# Reshaping a helical minibinder against Exportin-4

Target, Exportin-4 (possibly a single domain): MMAAALGPPEVIAQLENAAKVLMAPPSMVNTEQRQHAEHIFLSFRKSKSPFAVCKHILETSKVDYVLFQAATAIMEAVVREWILLEKASIESLRTFLLTYVLQRPHKLWPVQFSLHC

Starting binder, 88 residues: GDDEDDEEDDEEKEEKLKSFRKILKRQLKTLLNLREILEKQIEDSEDEEDKEILRMLLRLLEGLIRFVRQKLRNVDRKIERLEEEEDD

Backbone model:
Amino acid sequence: MMAAALGPPEVIAQLENAAKVLMAPPSMVNTEQRQHAEHIFLSFRKSKSPFAVCKHILETSKVDYVLFQAATAIMEAVVREWILLEKASIESLRTFLLTYVLQRPHKLWPVQFSLHC
Amino acid sequence: GDDEDDEEDDEEKEEKLKSFRKILKRQLKTLLNLREILEKQIEDSEDEEDKEILRMLLRLLEGLIRFVRQKLRNVDRKIERLEEEEDD
């Protein structure tokens, strides 16, 4: 199965389907389906996926776990390489965060889990 | 895989939940390490604009930690129930 040429809409659909498998009641998914879904997310986290892919996911997906994974991937990349980032990259990141975190905090974190604190 | 198998779904449920738990535990550990690094980056930064960006990242990171912890609590309780039923 070769997915190296998937564009952003196919990547988002793939991640959203994987999230449904991971979040589904256990009676609806078997072990192999879960392992495959896990692998899809692990591969996404390990890919050299640029901020552009994660930005597109954050703009397009409505699935909490997918948004969570995209935000986590950005966080890992930024924190790991913060000291090495050029100013232009930092400014792009700032614009991204202001656009998607401050304008739409509900989209980036499922508000539901904070309602049940 | 049991021969009677309605309860067999419970064994597969437990296995799936344990696999998901491992994923979540690795993610939580990663997020906690990132928080430590990010807090230090905030303190070390001399640029107020950079600090604001890092603080926004910290708020996002804290939300991610809460999300994972909530999922872990749910998964752990489900596994515990299934293990007790299985150990009869």

The site was mostly helical. Binder helix 2 lay along a hydrophobic strip formed by target Phe68, Met75, Val78, Trp82 and Leu97. Helix 1 ran from the target's Pro26 loop, past polar Glu38 and Gln69, to Val79. All structures and binding outcomes here were predicted, not measured.

## Trial 1: I53A/F67M

In helix 2, Ile53 sat against target Trp82, Leu93 and Arg94, and Phe67 against target Asp64, Phe68, Pro110 and Phe113. The pair pushed predicted binding sharply downward, leaving no reliable pose. Alanine probably left the space beside Trp82 underfilled, although this trial could not separate the substitutions.

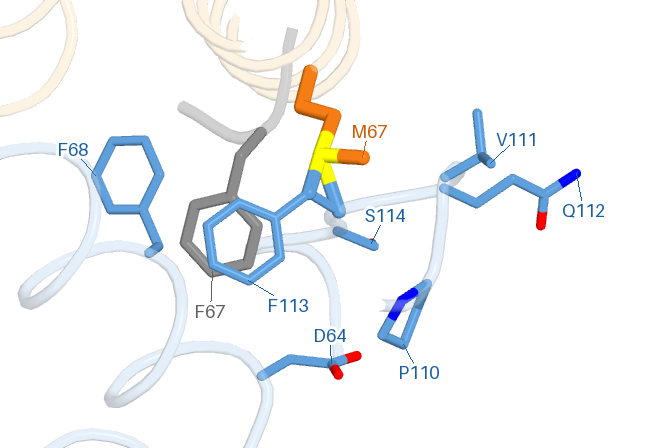
F67M near target Phe68, Pro110 and Phe113, with the old side chain gray, the new one orange and target residues blue. Each close-up shows one of several predicted models, with close polar atoms joined by dashes; a bond that most other predictions lack is treated as absent in the text.

## Trial 2: F67A

This substitution removed the same binder ring from target Phe68, Pro110 and Phe113. The computed result was rough parity with the template, which was retained. Ala67 made no lasting contact, so the ring seemed dispensable here, pointing to I53A as the cause of the previous loss.

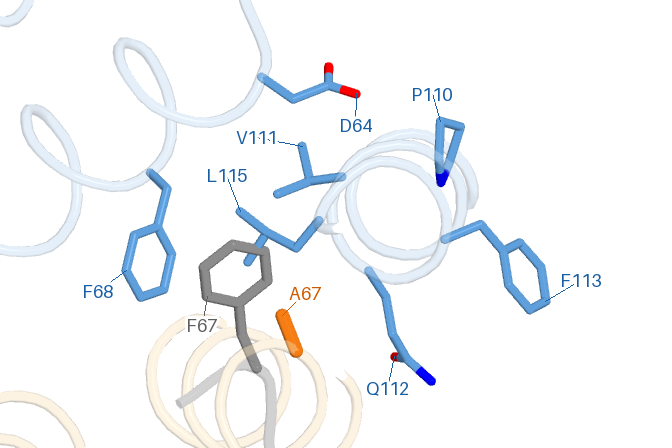
F67A beside target Phe68, Pro110 and Phe113.

## Trial 3: E15Q/I53Q

Binder Glu15, in helix 1, had no consistent partner, whereas Ile53 lay against target Trp82 and Leu93. The predicted outlook was strongly negative, with no dependable placement. A polar amide in that hydrophobic patch was the likelier culprit.

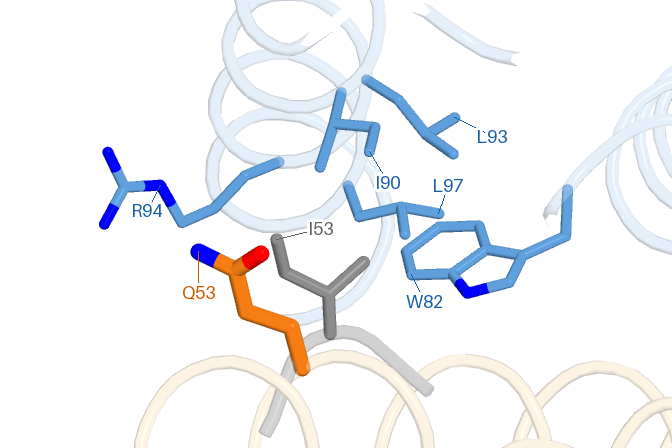
I53Q, laid onto the earlier design's pose, near target Trp82, Leu93 and Arg94.

## Trial 4: L64A/F67H

Binder Leu64 touched target Phe68 and Ala71, and Phe67, a turn along, shared Phe68. Following these substitutions, the modelled complex showed impaired binding. The binder shifted, with Ala64 meeting target Trp109 and His67 only grazing it. Giving up both contacts with Phe68 probably cost more than the rearrangement recovered.

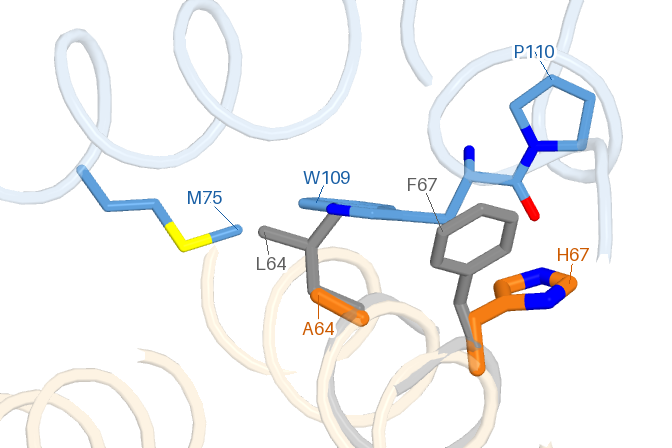
L64A/F67H near target Met75, Trp109 and Pro110, with the old binder laid onto the new pose.

## Trial 5: S19N

Ser19, in helix 1, just brushed target Arg34. With S19N in place, the binder was predicted to underperform the template. Asn19 hydrogen-bonded to the backbone of target Leu22 and Ala24, but the pose moved, and binder Lys16, Ile23 and Leu31 lost packing against target Pro26, Glu38 and Phe68, respectively. The new bonds apparently did not compensate.

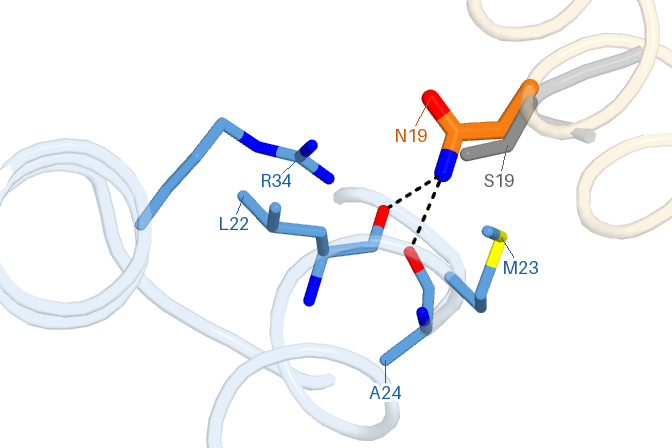
S19N near target Leu22, Ala24 and Arg34, with the old binder laid onto the new pose.

## Trial 6: F20N/Q27S/D47L

Binder Phe20 rested on target Met23, Gln27 touched target Phe68 and hydrogen-bonded to Gln69, and the binder's loop residue Asp47 formed a salt bridge with target Lys87. Predicted binding strength shrank drastically, and no credible complex emerged. Packing, hydrogen bonding and charge pairing were probably all compromised, so no single substitution could be blamed.

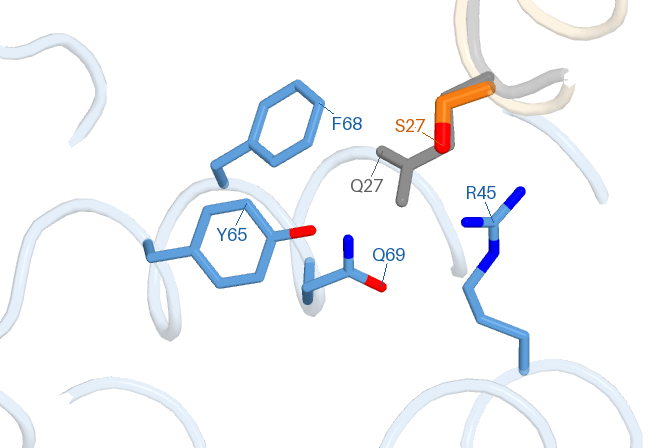
Q27S, laid onto the earlier design's pose, near target Tyr65, Phe68 and Gln69.

## Trial 7: I37P

Ile37, in helix 1, leaned on target Val79. Proline pushed predicted binding upward, and this variant became the template. Pro37 still touched Val79, but the binder repositioned, its Ile23 leaving target Glu38 for Leu22 and Tyr65. Proline usually disrupts helices; here a distortion may have given Ile23 more suitable hydrophobic neighbours.

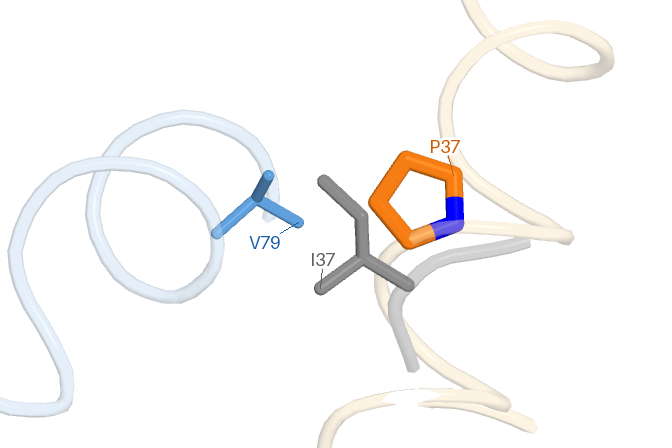
I37P beside target Val79.

## Trial 8: F20W/L54F

Binder Phe20 now contacted target Met23 and Phe113, while Leu54, in helix 2, touched target Trp82. The computed result was a gain over the template, and both substitutions were kept. Trp20 lay against target Met23 and Tyr65, and Phe54 spanned target Val78 and Trp82. Either larger side chain, or both, may have filled spare hydrophobic space.

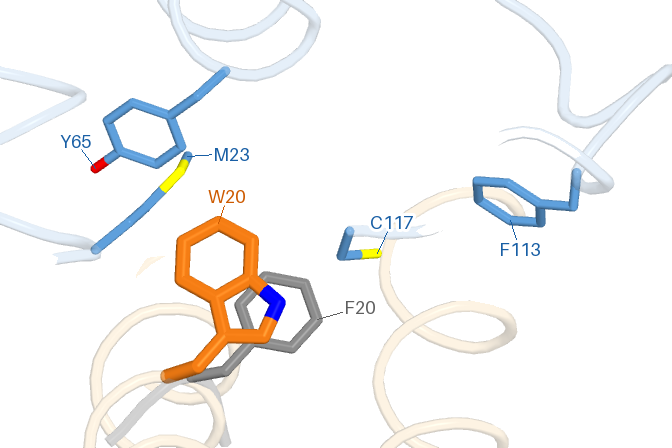
F20W among target Met23, Tyr65, Phe113 and Cys117.

## Trial 9: I53R

Binder Ile53 still sat against target Trp82, Leu93 and Arg94. The predicted outlook for arginine was far poorer, and the binder could not be placed reliably. A long cation probably suited neither the hydrophobic patch nor nearby Arg94. Together with the alanine and glutamine variants, this suggested a need for nonpolar bulk.

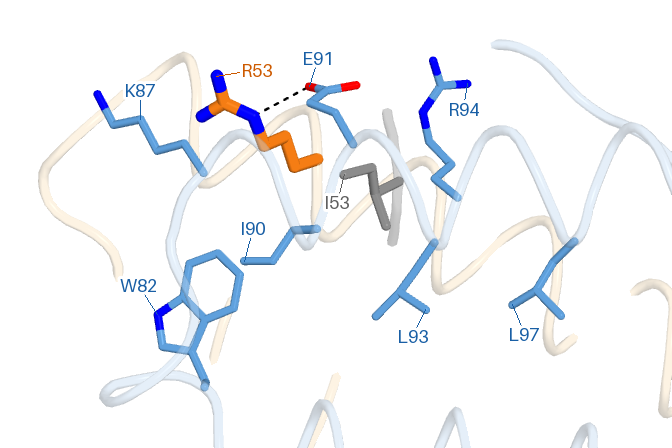
I53R near target Trp82, Leu93 and Arg94.

## Trial 10: Q27D/F54N/L64F

Binder Gln27 engaged target Phe68 and Gln69; Phe54 covered target Val78 and Trp82; Leu64 touched target Phe68, Ala71 and Met75. Following the substitutions, modelled binding was severely impaired. Asp27 added a hydrogen bond to target Tyr65, Phe64 kept leucine's partners, and Asn54 lost Val78. Reduced hydrophobic cover may have contributed, but the contacts hardly explained so large a drop.

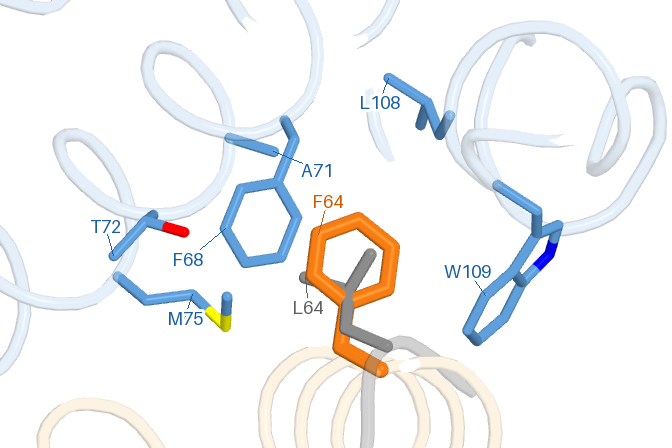
L64F among target Phe68, Ala71, Met75 and Trp109.

## Trial 11: S19R/F54S

Binder Ser19 skimmed target Arg34, and Phe54 bridged target Val78 and Trp82. With both replaced, the binder was expected to fall short of the template. Arg19 hydrogen-bonded to the target's Ala24 backbone but brought its positive charge close to Arg34, while Ser54 had no regular partner. Repulsion and lost packing were both plausible causes.

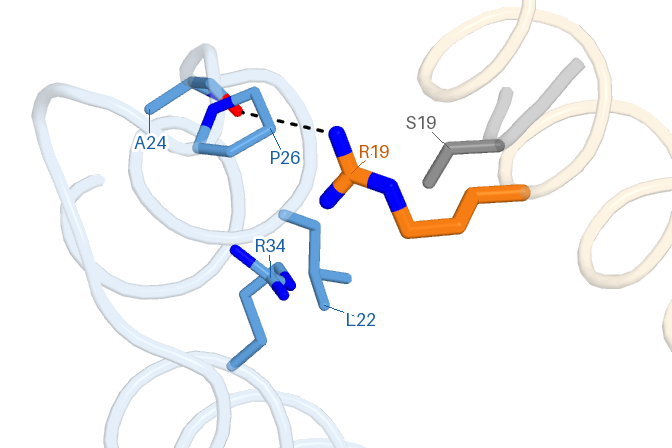
S19R near target Ala24 and Arg34.

## Trial 12: L57R/R59W/F67Y

In helix 2, Leu57 lay against target Val78 and Leu97, Arg59 had no stable contact, and Phe67 touched target Trp109, Pro110 and Phe113. Predicted binding strength fell steeply, without a trustworthy pose. Burying the charge of Arg57 in the hydrophobic strip was the most likely cause, though it was not tested alone.

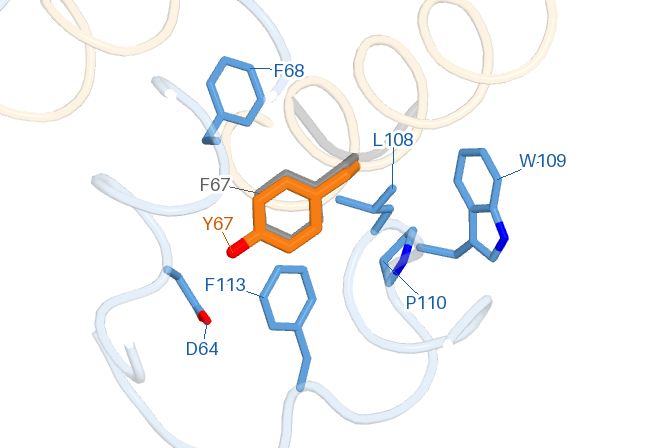
F67Y, laid onto the earlier design's pose, near target Trp109, Pro110 and Phe113.

## Trial 13: E12A/L64H/K71V

Binder Glu12 touched target Pro25, Leu64 met target Phe68, Ala71 and Met75, and Lys71 lay on target Phe113. Together the substitutions moved predicted binding upward, and all entered the template. Ala12 touched target Pro26, Val71 had no persistent contact, and binder Glu15 and Lys16 gained hydrogen bonds to the target.

His64 stayed against Phe68 and Met75 and hydrogen-bonded to the Phe68 backbone. Leucine, alanine and phenylalanine side chains cannot make that bond, which may have mattered, although the gain belonged to the whole set.

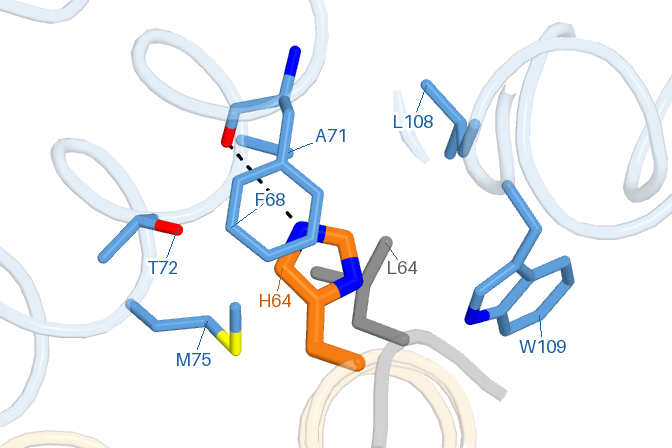
L64H among target Phe68, Thr72, Met75 and Trp109.

## Trial 14: K16L/G63Q

Binder Lys16 hydrogen-bonded to the backbone of target Met23 and Ala24 and lay along Arg34; the binder's Gly63 backbone bonded to target Trp109. The computed result was a loss relative to the template. Leu16 touched target Met23 and Cys117, Gln63 scarcely reached target Arg104, and binder His64 lost its backbone bond. The added packing apparently could not replace those hydrogen bonds.

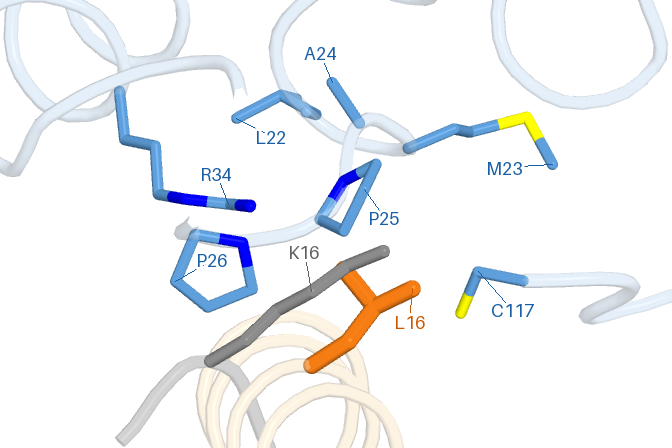
K16L near target Met23, Ala24, Arg34 and Cys117.

## Trial 15: K13I/L34F/L60T

Binder Lys13 grazed target Pro26, Leu34 contacted target Met75, Glu76 and Val79, and Leu60 met target Met75, Leu108 and Trp109. The predicted outlook was much worse, with no convincing binding mode. Crowding by Phe34, or the smaller, polar and less helix-friendly Thr60, could have spoiled the packing around Met75.

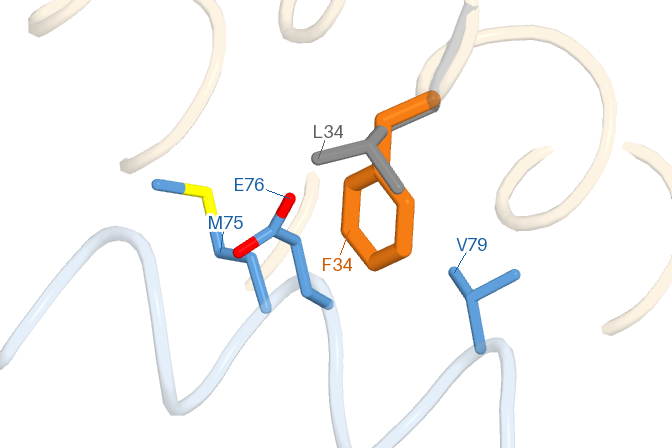
L34F, laid onto the earlier design's pose, near target Met75, Glu76 and Val79.

## Trial 16: L38F/Q41R

In helix 1, Leu38 rested on target Val79, and Gln41 only brushed target Trp82. With L38F/Q41R in place, the binder was predicted to outbind the template, and both were kept. Phe38 reached target Met75 as well as Val79, and Arg41 settled against Trp82. Broader hydrophobic cover and perhaps a cation–π interaction could each have helped.

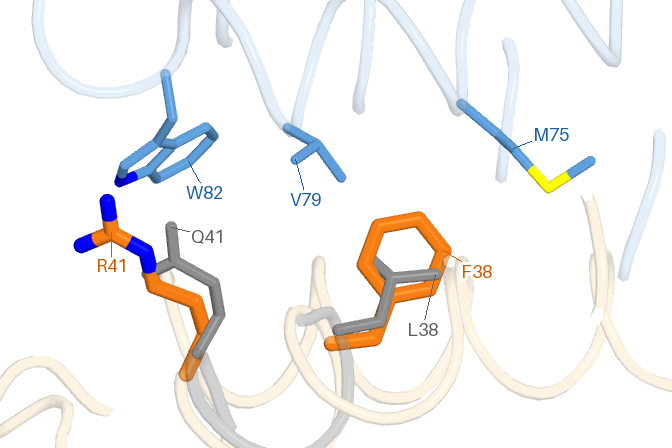
L38F/Q41R beside target Met75, Val79 and Trp82.

## The resulting design: E12A/F20W/I37P/L38F/Q41R/L54F/L64H/K71V

Trial 16 gave the best design, with a confidently modelled interface and predicted binding far better than the starting binder's.

Final sequence: GDDEDDEEDDEAKEEKLKSWRKILKRQLKTLLNLREPFEKRIEDSEDEEDKEIFRMLLRLLEGHIRFVRQVLRNVDRKIERLEEEEDD

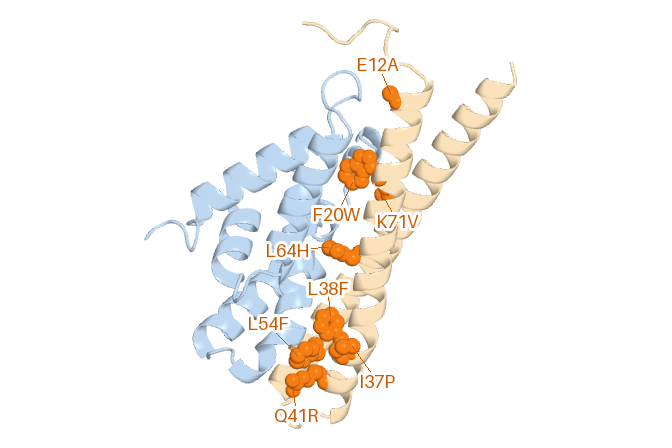
The whole final complex, with the target pale blue, the binder pale orange and side chains that differ from the start as orange spheres.

## What this target wants from a binder

The predictions favored a hydrophobic face over target Met75, Val78, Val79, Trp82 and Leu97. Binder Ile53 had the clearest support. Combined substitutions also pointed to leucines at 34, 57 and 60, aromatics at 20, 38 and 54, and arginine at 41. Proline at 37 helped on its own, whereas the ring at 67 was dispensable in the starting pose.

Around that face, the favored designs had polar side chains with partners: binder Lys16 at the target's Met23–Ala24 backbone, Gln27 at target Gln69, and His64 at the target's Phe68 backbone.

The predictions argued against small, polar or charged replacements at binder positions 53, 54, 57 and 60, and against asparagine or arginine at 19, though only I53R and S19N were tested alone. An extra hydrogen bond was no guarantee of improvement when packing was lost with it.